Substitutions in an antibody Fv against a bacterial ILEI/PANDER domain-containing protein

Target, the ILEI/PANDER domain-containing protein: MAKFKVAHIHEQGNDMIIIPLDSSFNSKTDGQQADAMEAFQIAASSAGLRGAVVLIWKSGSYVKFRGPQQWHPFLKSPGIYQLVMANINKELTIH

Starting Fv, with heavy and light chains each numbered sequentially: VH: QVQLVQSGAEVKKPGASVKVSCKASGYTFTDDYINWMRQAPGQGLEWMGWINPPSGDKKYADKFQGRVTFTLDTSISTAYMELSRLRSDDTAVYYCARFDDDLLALDYWGQGTLVTVSS VL: DVVMTQSPLSLPVTLGQPASISCRSSQSNKSKLRKGLLHWYLQKPGQSPQLLIYKISNRASGVPDRFSGSGSGTDFTLKISRVEAEDVGVYYCMQAFYLPYTFGQGTKLEIK

Predicted starting complex, target first:
């Protein structure tokens, strides 16, 4: 059972479930990251959180993310990781 | 001490291009976005866009799209702004500034570079 | 684009008296992430802008406590409790809620 911090927000007319992850996520393969994305989406939906999941993490000075393509311009913005961390408002449990 | 030092004043003719440099010191250059603004004589401030040093991702304000290019040389902690097809209304002081990830604000500004476009 | 409207545009103040500058955004801030990204800058004569107040009410390093910021929604205020000669210059509010980032027109503070 693992617990994850969540910024569940309404942005630009959309609900987003933004989950900051540990930097070790960067070492996972594309397939492993895709599997994690699916698992987080299922867990978020089961917890009653509306919206699509966005995963965000750091790799050195890089801020990396995975989520719907329509949100990529929003995620490529100054201070986005710090903004997410300042807006944690939910916790998501994955069994 | 954080410092942004810009290249010197330029005089250009309409139709030319200008490239302004912005050399950063006193912090880790790859940590923070570099933003570009301009200020026409006697006027207010106008945001031109930003560049993210580690990725090279950039955003240009729509007004400048197609005429402005932001580039980097991370080996010397320097950002560049190039504005092409200059017109007389591009006469302004051009500033670089960093967007600090902790303050979420433009906290340090360069000294400005006057670009004069005259026929 | 979000238009930031400052009032007044010209502010002559007697030395030692209070001053107040208003800044209004043209749009209600709908971004929950960027809700508080409203900043104030001072551009002293012949200088580049310097950060004065960030995130509505936080004073930047080295800014005297006679400067304070407040506001919410579309309405924001910068106050100077006792104007000093060094406070002369042009004050700008800036929003970082939405792109493009935009500044107010500026308020020129002068000692009368």
């Amino acid at each position: 059972m693992a617990k994850f911090k969540v910024a569940h927000i309404h942005e630009q007319g959309n609900d987003m479930i933004i989950i900051p992850l540990d930097s070790s996520f960067n070492s996972k393969t594309d397939g492993q990251q895709a599997d994690a994305m699916e698992a987080f989406q299922i867990a978020a939906s089961s917890a009653g959180l509306r919206g699509a999941v966005v995963l965000i993490w750091k790799s050195g000075s890089y801020v990396k993310f995975r989520g719907p393509q329509q949100w990529h311009p929003f995620l490529k913005s100054p201070g986005i990781y710090q903004l997410v961390m300042a807006n944690i408002n939910k916790e998501l449990t994955i069994h | 001490q954080v410092q942004l030092v810009q290249s010197g004043a330029e005089v250009k003719k309409p139709g030319a291009s200008v490239k302004v440099s912005c050399k950063a010191s006193g912090y880790t250059f790859t940590d923070d976005y570099i933003n570009w603004m301009r200020q026409a004589p006697g006027q207010g401030l106008e945001w031109m866009g930003w560049i993210n040093p580690p990725s090279g991702d950039k955003k240009y304000a729509d007004k400048f799209q197609g005429r402005v290019t932001f580039t980097l040389d991370t080996s010397i902690s320097t950002a560049y702004m190039e504005l092409s097809r200059l017109r007389s209304d591009d006469t302004a002081v051009y500033y670089c500034a960093r967007f600090d990830d902790d303050l979420l604000a433009l906290d340090y500004w360069g000294q400005g570079t006057l670009v004069t476009v005259s026929s | 684009d979000v238009v930031m409207t400052q009032s007044p545009l010209s502010l002559p103040v007697t030395l030692g008296q209070p001053a107040s500058i208003s800044c209004r955004s043209s749009q209600s801030n709908k971004s929950k992430l960027r809700k508080g990204l409203l900043h104030w800058y001072l551009q002293k004569p012949g200088q580049s802008p310097q950060l004065l107040i960030y995130k509505i009410s936080n004073r930047a390093s080295g800014v005297p406590d006679r400067f304070s910021g407040s506001g919410s929604g579309t309405d924001f205020t910068l106050k100077i409790s006792r104007v000093e000669a060094e406070d002369v210059g042009v004050y700008y509010c800036m929003q970082a809620f939405y792109l493009p980032y935009t500044f107010g027109q500026g308020t020129k503070l002068e000692i009368k």

Every complex here is a computed model, and every binding outcome is a prediction rather than a measurement.

Step 1. Is heavy S55R worth synthesizing if we want tighter binding? Result: No, it is predicted to bind far worse. The serine, in CDR-H2, rests against target Y62, and with arginine there is no reliable pose to inspect. A long, charged side chain may not fit this spot. We keep the starting design.

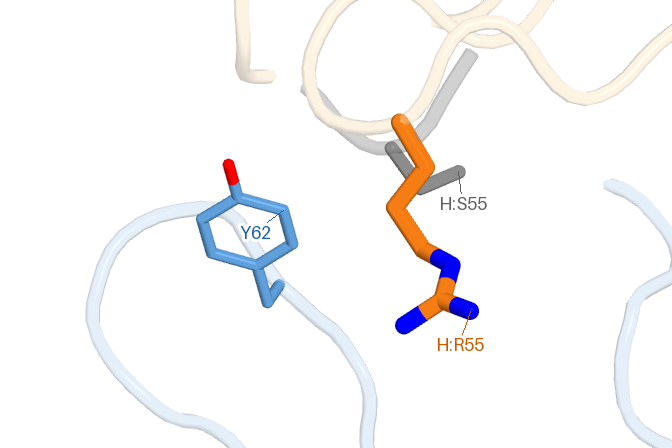
Heavy S55R beside target Y62, with the old side chain gray, the new one orange and the target residue blue. Dashes in these pictures mark polar contacts in a single prediction; some don't hold up in repeat predictions, and the text doesn't count them.

Step 2. Does light K32D make this Fv a weaker binder? Result: No, a stronger one, by prediction. The lysine, in CDR-L1, only grazes target H10, E11 and N87. Aspartate settles against the target strand at I9 and H10 and hydrogen-bonds to the H10 backbone. That apparently outweighs the loss of a hydrogen bond between light R34 and target S77. The substitution carries forward.

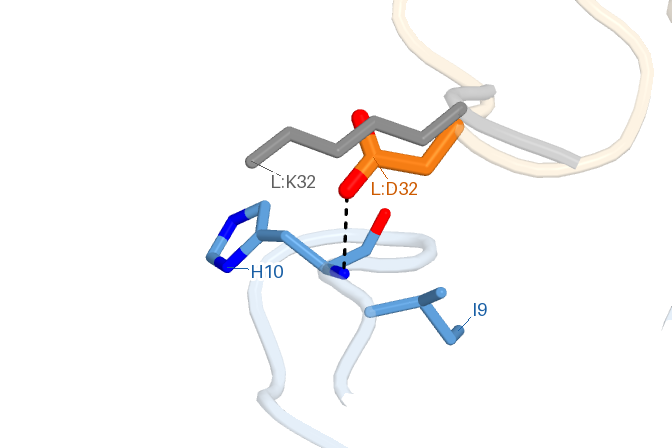
Light K32D with target I9 and H10.

Step 3. A quick check on heavy Y33F with heavy L104S: gain, loss, or wash? Result: A predicted gain. In CDR-H1, phenylalanine preserves the ring's contact with target S77 and P78 but gives up tyrosine's hydrogen bond to the target K76 backbone. In CDR-H3, leucine lies against target G79 and L83, whereas serine just brushes L83. These reduced contacts do not explain the gain, and neither substitution can take the credit alone. Both join the best design so far.

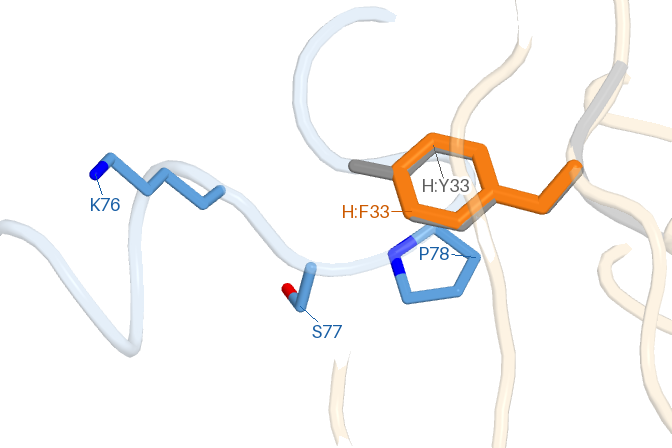
Heavy Y33F with target K76, S77 and P78.

Step 4. Would light D32R with light L33I bind any differently from the best design so far? Result: Yes, far more weakly, according to the prediction. Light D32 hydrogen-bonds with target H10 and E11, while light L33 nestles among target I9, F74, L83, V84 and N87. The variant cannot be placed with confidence, and this step cannot divide the blame. Neither substitution is kept.

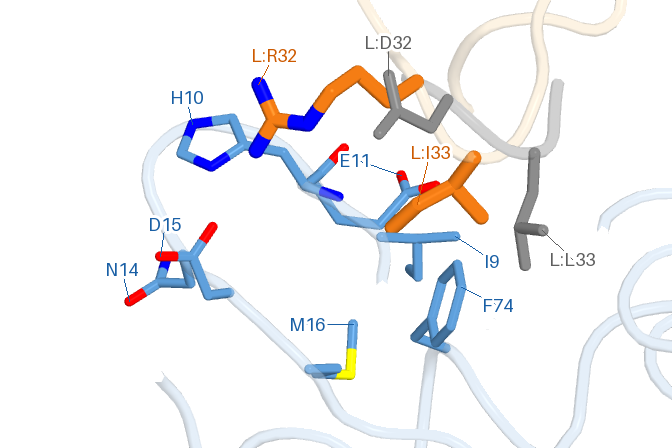
Light D32R and L33I laid onto the earlier design's pose, near target I9, H10, E11 and F74.

Step 5. Does light L33V improve binding? Result: No, it is predicted to be roughly neutral. Valine still reaches target I9, F74 and L83, but the contacts with V84 and N87 go, as does a backbone hydrogen bond to target E11. Covering the core of this hydrophobic patch may be enough. Leucine stays.

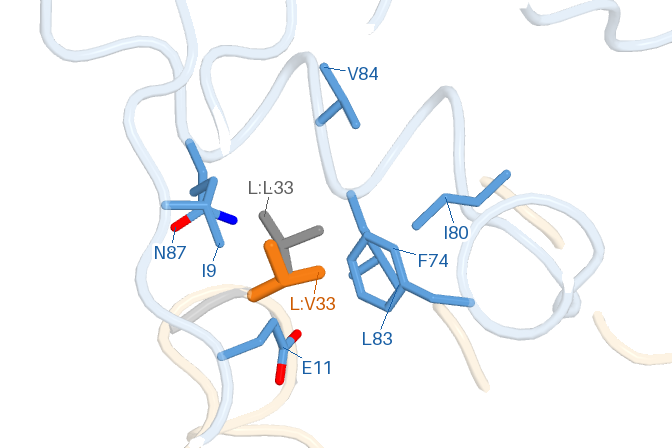
Light L33V among target I9, F74, L83, V84 and N87.

Step 6. Can you tell whether light D32E with light Y98W gives the target a stronger partner? Result: The modeled partner is about equivalent. Glutamate retains the packing against target I9 and H10 and a hydrogen bond to the H10 backbone, though the bonds made by its own backbone disappear. In CDR-L3, tryptophan meets target Q12 as tyrosine does. An acid replaces an acid and an aromatic replaces an aromatic, which plausibly explains the tie. Neither is adopted.

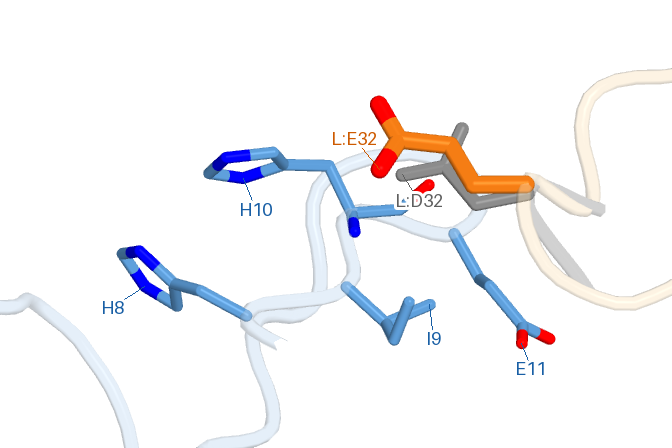
Light D32E with target H8, I9, H10 and E11.

Step 7. Is heavy D57L worth making for tighter binding? Result: No, it is expected to bind far worse. The CDR-H2 aspartate sits against target K76, and the leucine variant yields no trustworthy pose. An acid is a natural neighbor for lysine, so losing that polar pairing may contribute. Aspartate remains.

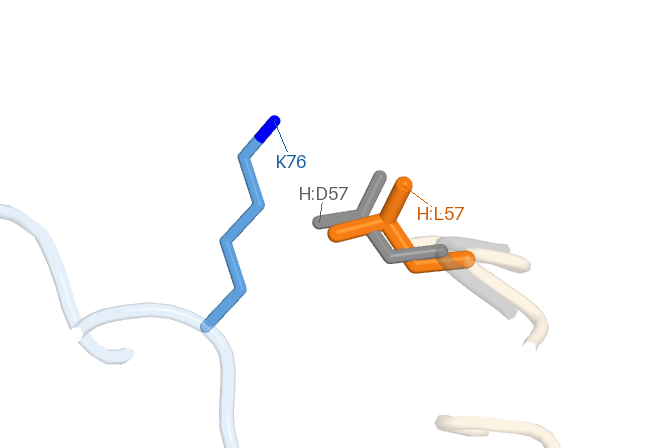
Heavy D57L beside target K76.

Step 8. Does light D32R on its own weaken the binder? Result: Yes, predicted binding is weaker. Arginine still lies along target I9 and H10, but the hydrogen bonds with H10 and E11 vanish. Aspartate and glutamate can accept a hydrogen bond from a backbone amide, while arginine and lysine side chains cannot, which offers a reading consistent with all four residues seen here. We keep aspartate.

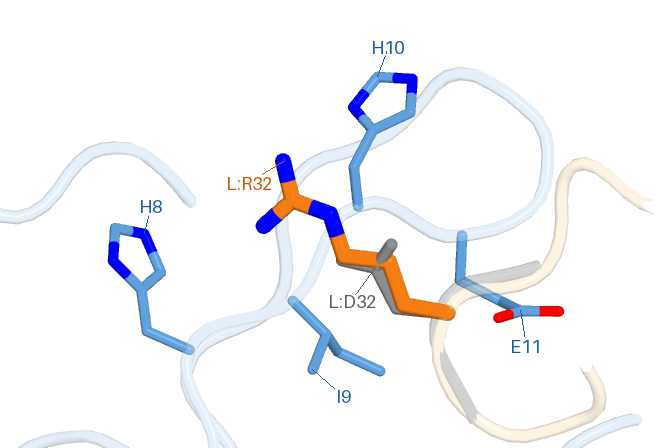
Light D32R with target H8, I9, H10 and E11.

Step 9. Heavy S55V together with light L37F: gain, loss, or wash? Result: A large predicted loss. In the best design so far, heavy S55 only skims target Y62, and light L37, in CDR-L1, leans on the target helix at L83. Both replacements add bulk, so crowding is possible, but there is no dependable pose to show where. Both are dropped.

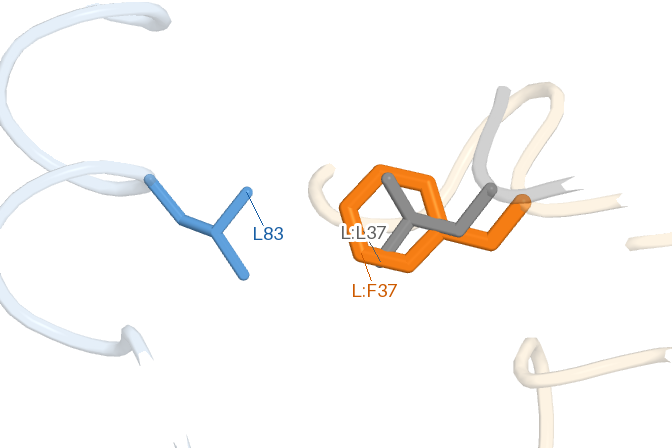
Light L37F beside target L83.

Step 10. Would heavy F33D change how well the Fv binds? Result: Yes, it is predicted to bind far more weakly. Phenylalanine covers target S77 and P78. With aspartate the Fv takes a different pose, in which this residue touches and hydrogen-bonds to target Q69 and H72. The new bonds apparently cannot replace an arrangement that sets an aromatic ring against proline. Phenylalanine stays.

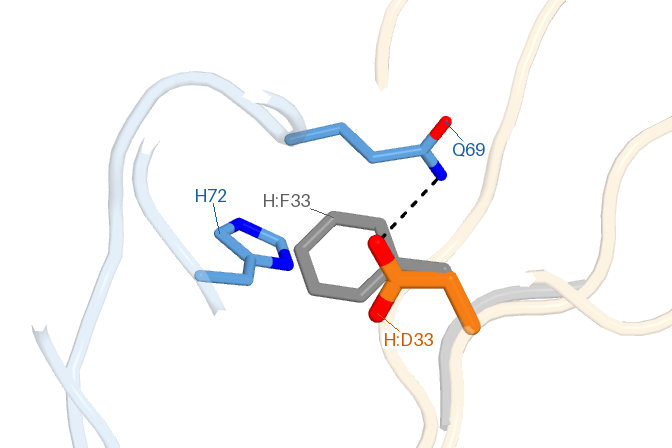
Heavy F33D with target Q69 and H72, the old binder laid onto the new pose.

Step 11. Does heavy W50T improve binding? Result: No, it makes computed binding worse. This CDR-H2 tryptophan also presses on target S77 and P78, while threonine hardly reaches P78. The target loop seems to favor a broad surface that a small side chain cannot supply. Tryptophan is retained.

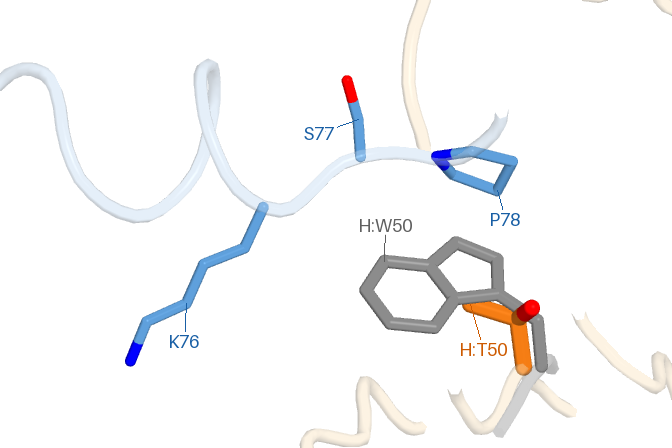
Heavy W50T with target K76, S77 and P78.

Step 12. Would you say heavy F33Y with light L37F gives the target a stronger partner? Result: No, a far weaker one is predicted. Heavy F33 contacts target S77 and P78, and light L37 contacts target L83, but their replacements cannot be reliably located. Tyrosine is accommodated in the starting design, and light L37F also appears in step 9, so suspicion falls on L37F, although neither step isolates it. Neither substitution carries forward.

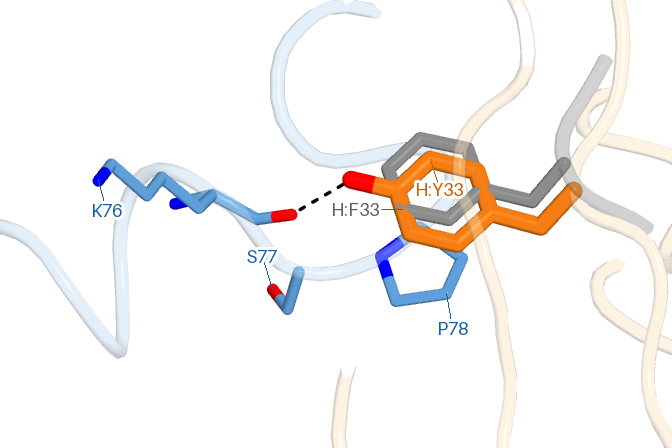
Heavy F33Y with target K76, S77 and P78.

Step 13. Is a variant combining heavy D57Y, light S31K and light D32R worth synthesizing? Result: No, it is predicted to bind far worse, and no convincing pose emerges. The substitutions remove the acid beside target K76, the serine that hydrogen-bonds to target E11, and the acid that bonds to the target H10 backbone. Light D32R is already unfavorable alone, and the other two may deepen the loss. All three are discarded.

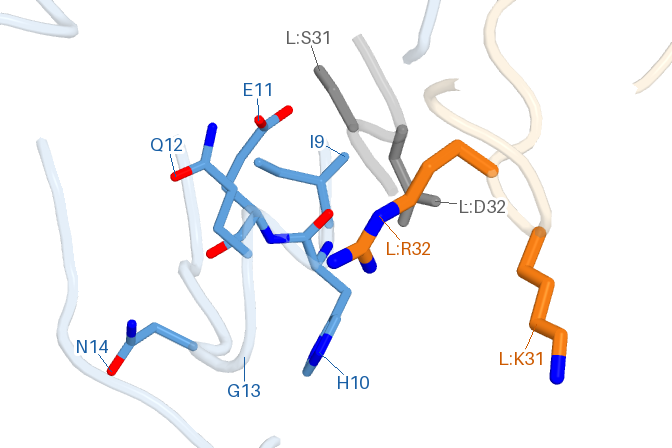
Light S31K and D32R laid onto the earlier design's pose, near target I9, H10, E11 and Q12.

Step 14. Do heavy P54A, heavy D101N and light L33I together make a weaker binder? Result: No, a stronger one is predicted. Heavy A54, in CDR-H2, keeps proline's contact with target S61 and its backbone hydrogen bond to target Y62, but no longer packs against Y62. Heavy N101, in CDR-H3, touches target G79 and Q82 and bonds to the G79 backbone, just as aspartate does. Light I33 covers the same hydrophobic patch as leucine, without the backbone bond to target E11. The contacts do not account for the gain, which belongs to the set as a whole. It does suggest that isoleucine alone is not behind the loss in step 4. All three carry forward.

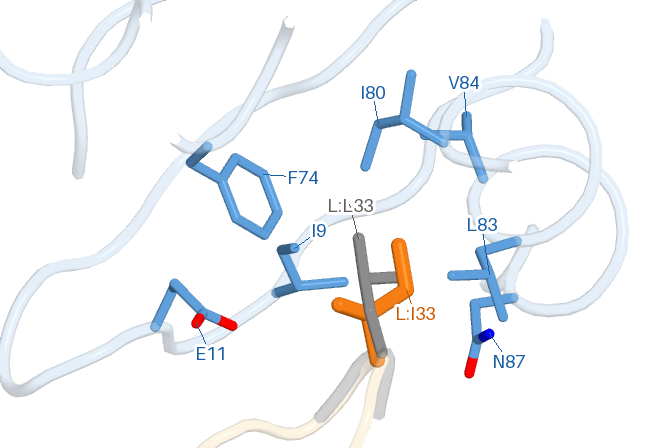
Light L33I among target I9, F74, L83, V84 and N87.

Step 15. Would heavy D57R bind any differently from the best design so far? Result: Yes, more weakly in the model. Aspartate now makes only glancing contact with target K76. Arginine lies against that lysine, bringing two positive charges together, and light I33 loses its contact with target L83. Repulsion is a plausible cause, though charge alone would not explain the larger loss with leucine in the earlier design. Aspartate stays.

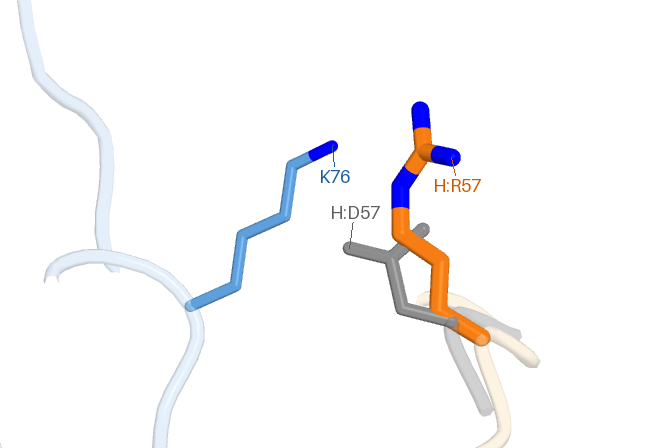
Heavy D57R beside target K76.

The best design overall comes from step 14 and is predicted to bind far better than the start. It carries heavy Y33F, P54A, D101N and L104S, with light K32D and L33I.

Final sequence: VH: QVQLVQSGAEVKKPGASVKVSCKASGYTFTDDFINWMRQAPGQGLEWMGWINPASGDKKYADKFQGRVTFTLDTSISTAYMELSRLRSDDTAVYYCARFDNDLSALDYWGQGTLVTVSS VL: DVVMTQSPLSLPVTLGQPASISCRSSQSNKSDIRKGLLHWYLQKPGQSPQLLIYKISNRASGVPDRFSGSGSGTDFTLKISRVEAEDVGVYYCMQAFYLPYTFGQGTKLEIK

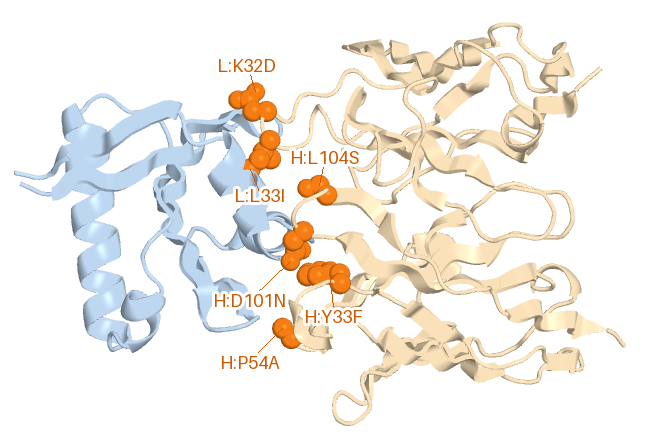
The whole final complex, with the target pale blue, the binder pale orange and the side chains that differ from the start as orange spheres.

So what does this target want from a binder? On the light chain, the predictions favor an acid at position 32, facing the target H10 backbone. Beside it, light S31 hydrogen-bonds to target E11, and light R34 forms a salt bridge with the same glutamate. Light 33 suits a branched aliphatic side chain against target I9, F74 and L83, with leucine, valine and isoleucine all accommodated. Light 37 appears best left as leucine.

On the heavy chain, the predictions favor aromatic rings at 33 and 50, which join heavy F99 around target P78. Heavy T30 and D31 hydrogen-bond to target S61, although neither they nor F99 are varied here. Aspartate or asparagine at heavy 101 can bond to the target G79 backbone, while serine at heavy 55 and aspartate at heavy 57 fare better than the variants that replace them.

The predictions argue against a positive charge at light 32, arginine at heavy 55, leucine or arginine at heavy 57, and small polar residues in place of the rings at heavy 33 and 50. Phenylalanine at light 37 is probably also best avoided, though that evidence comes only from combinations.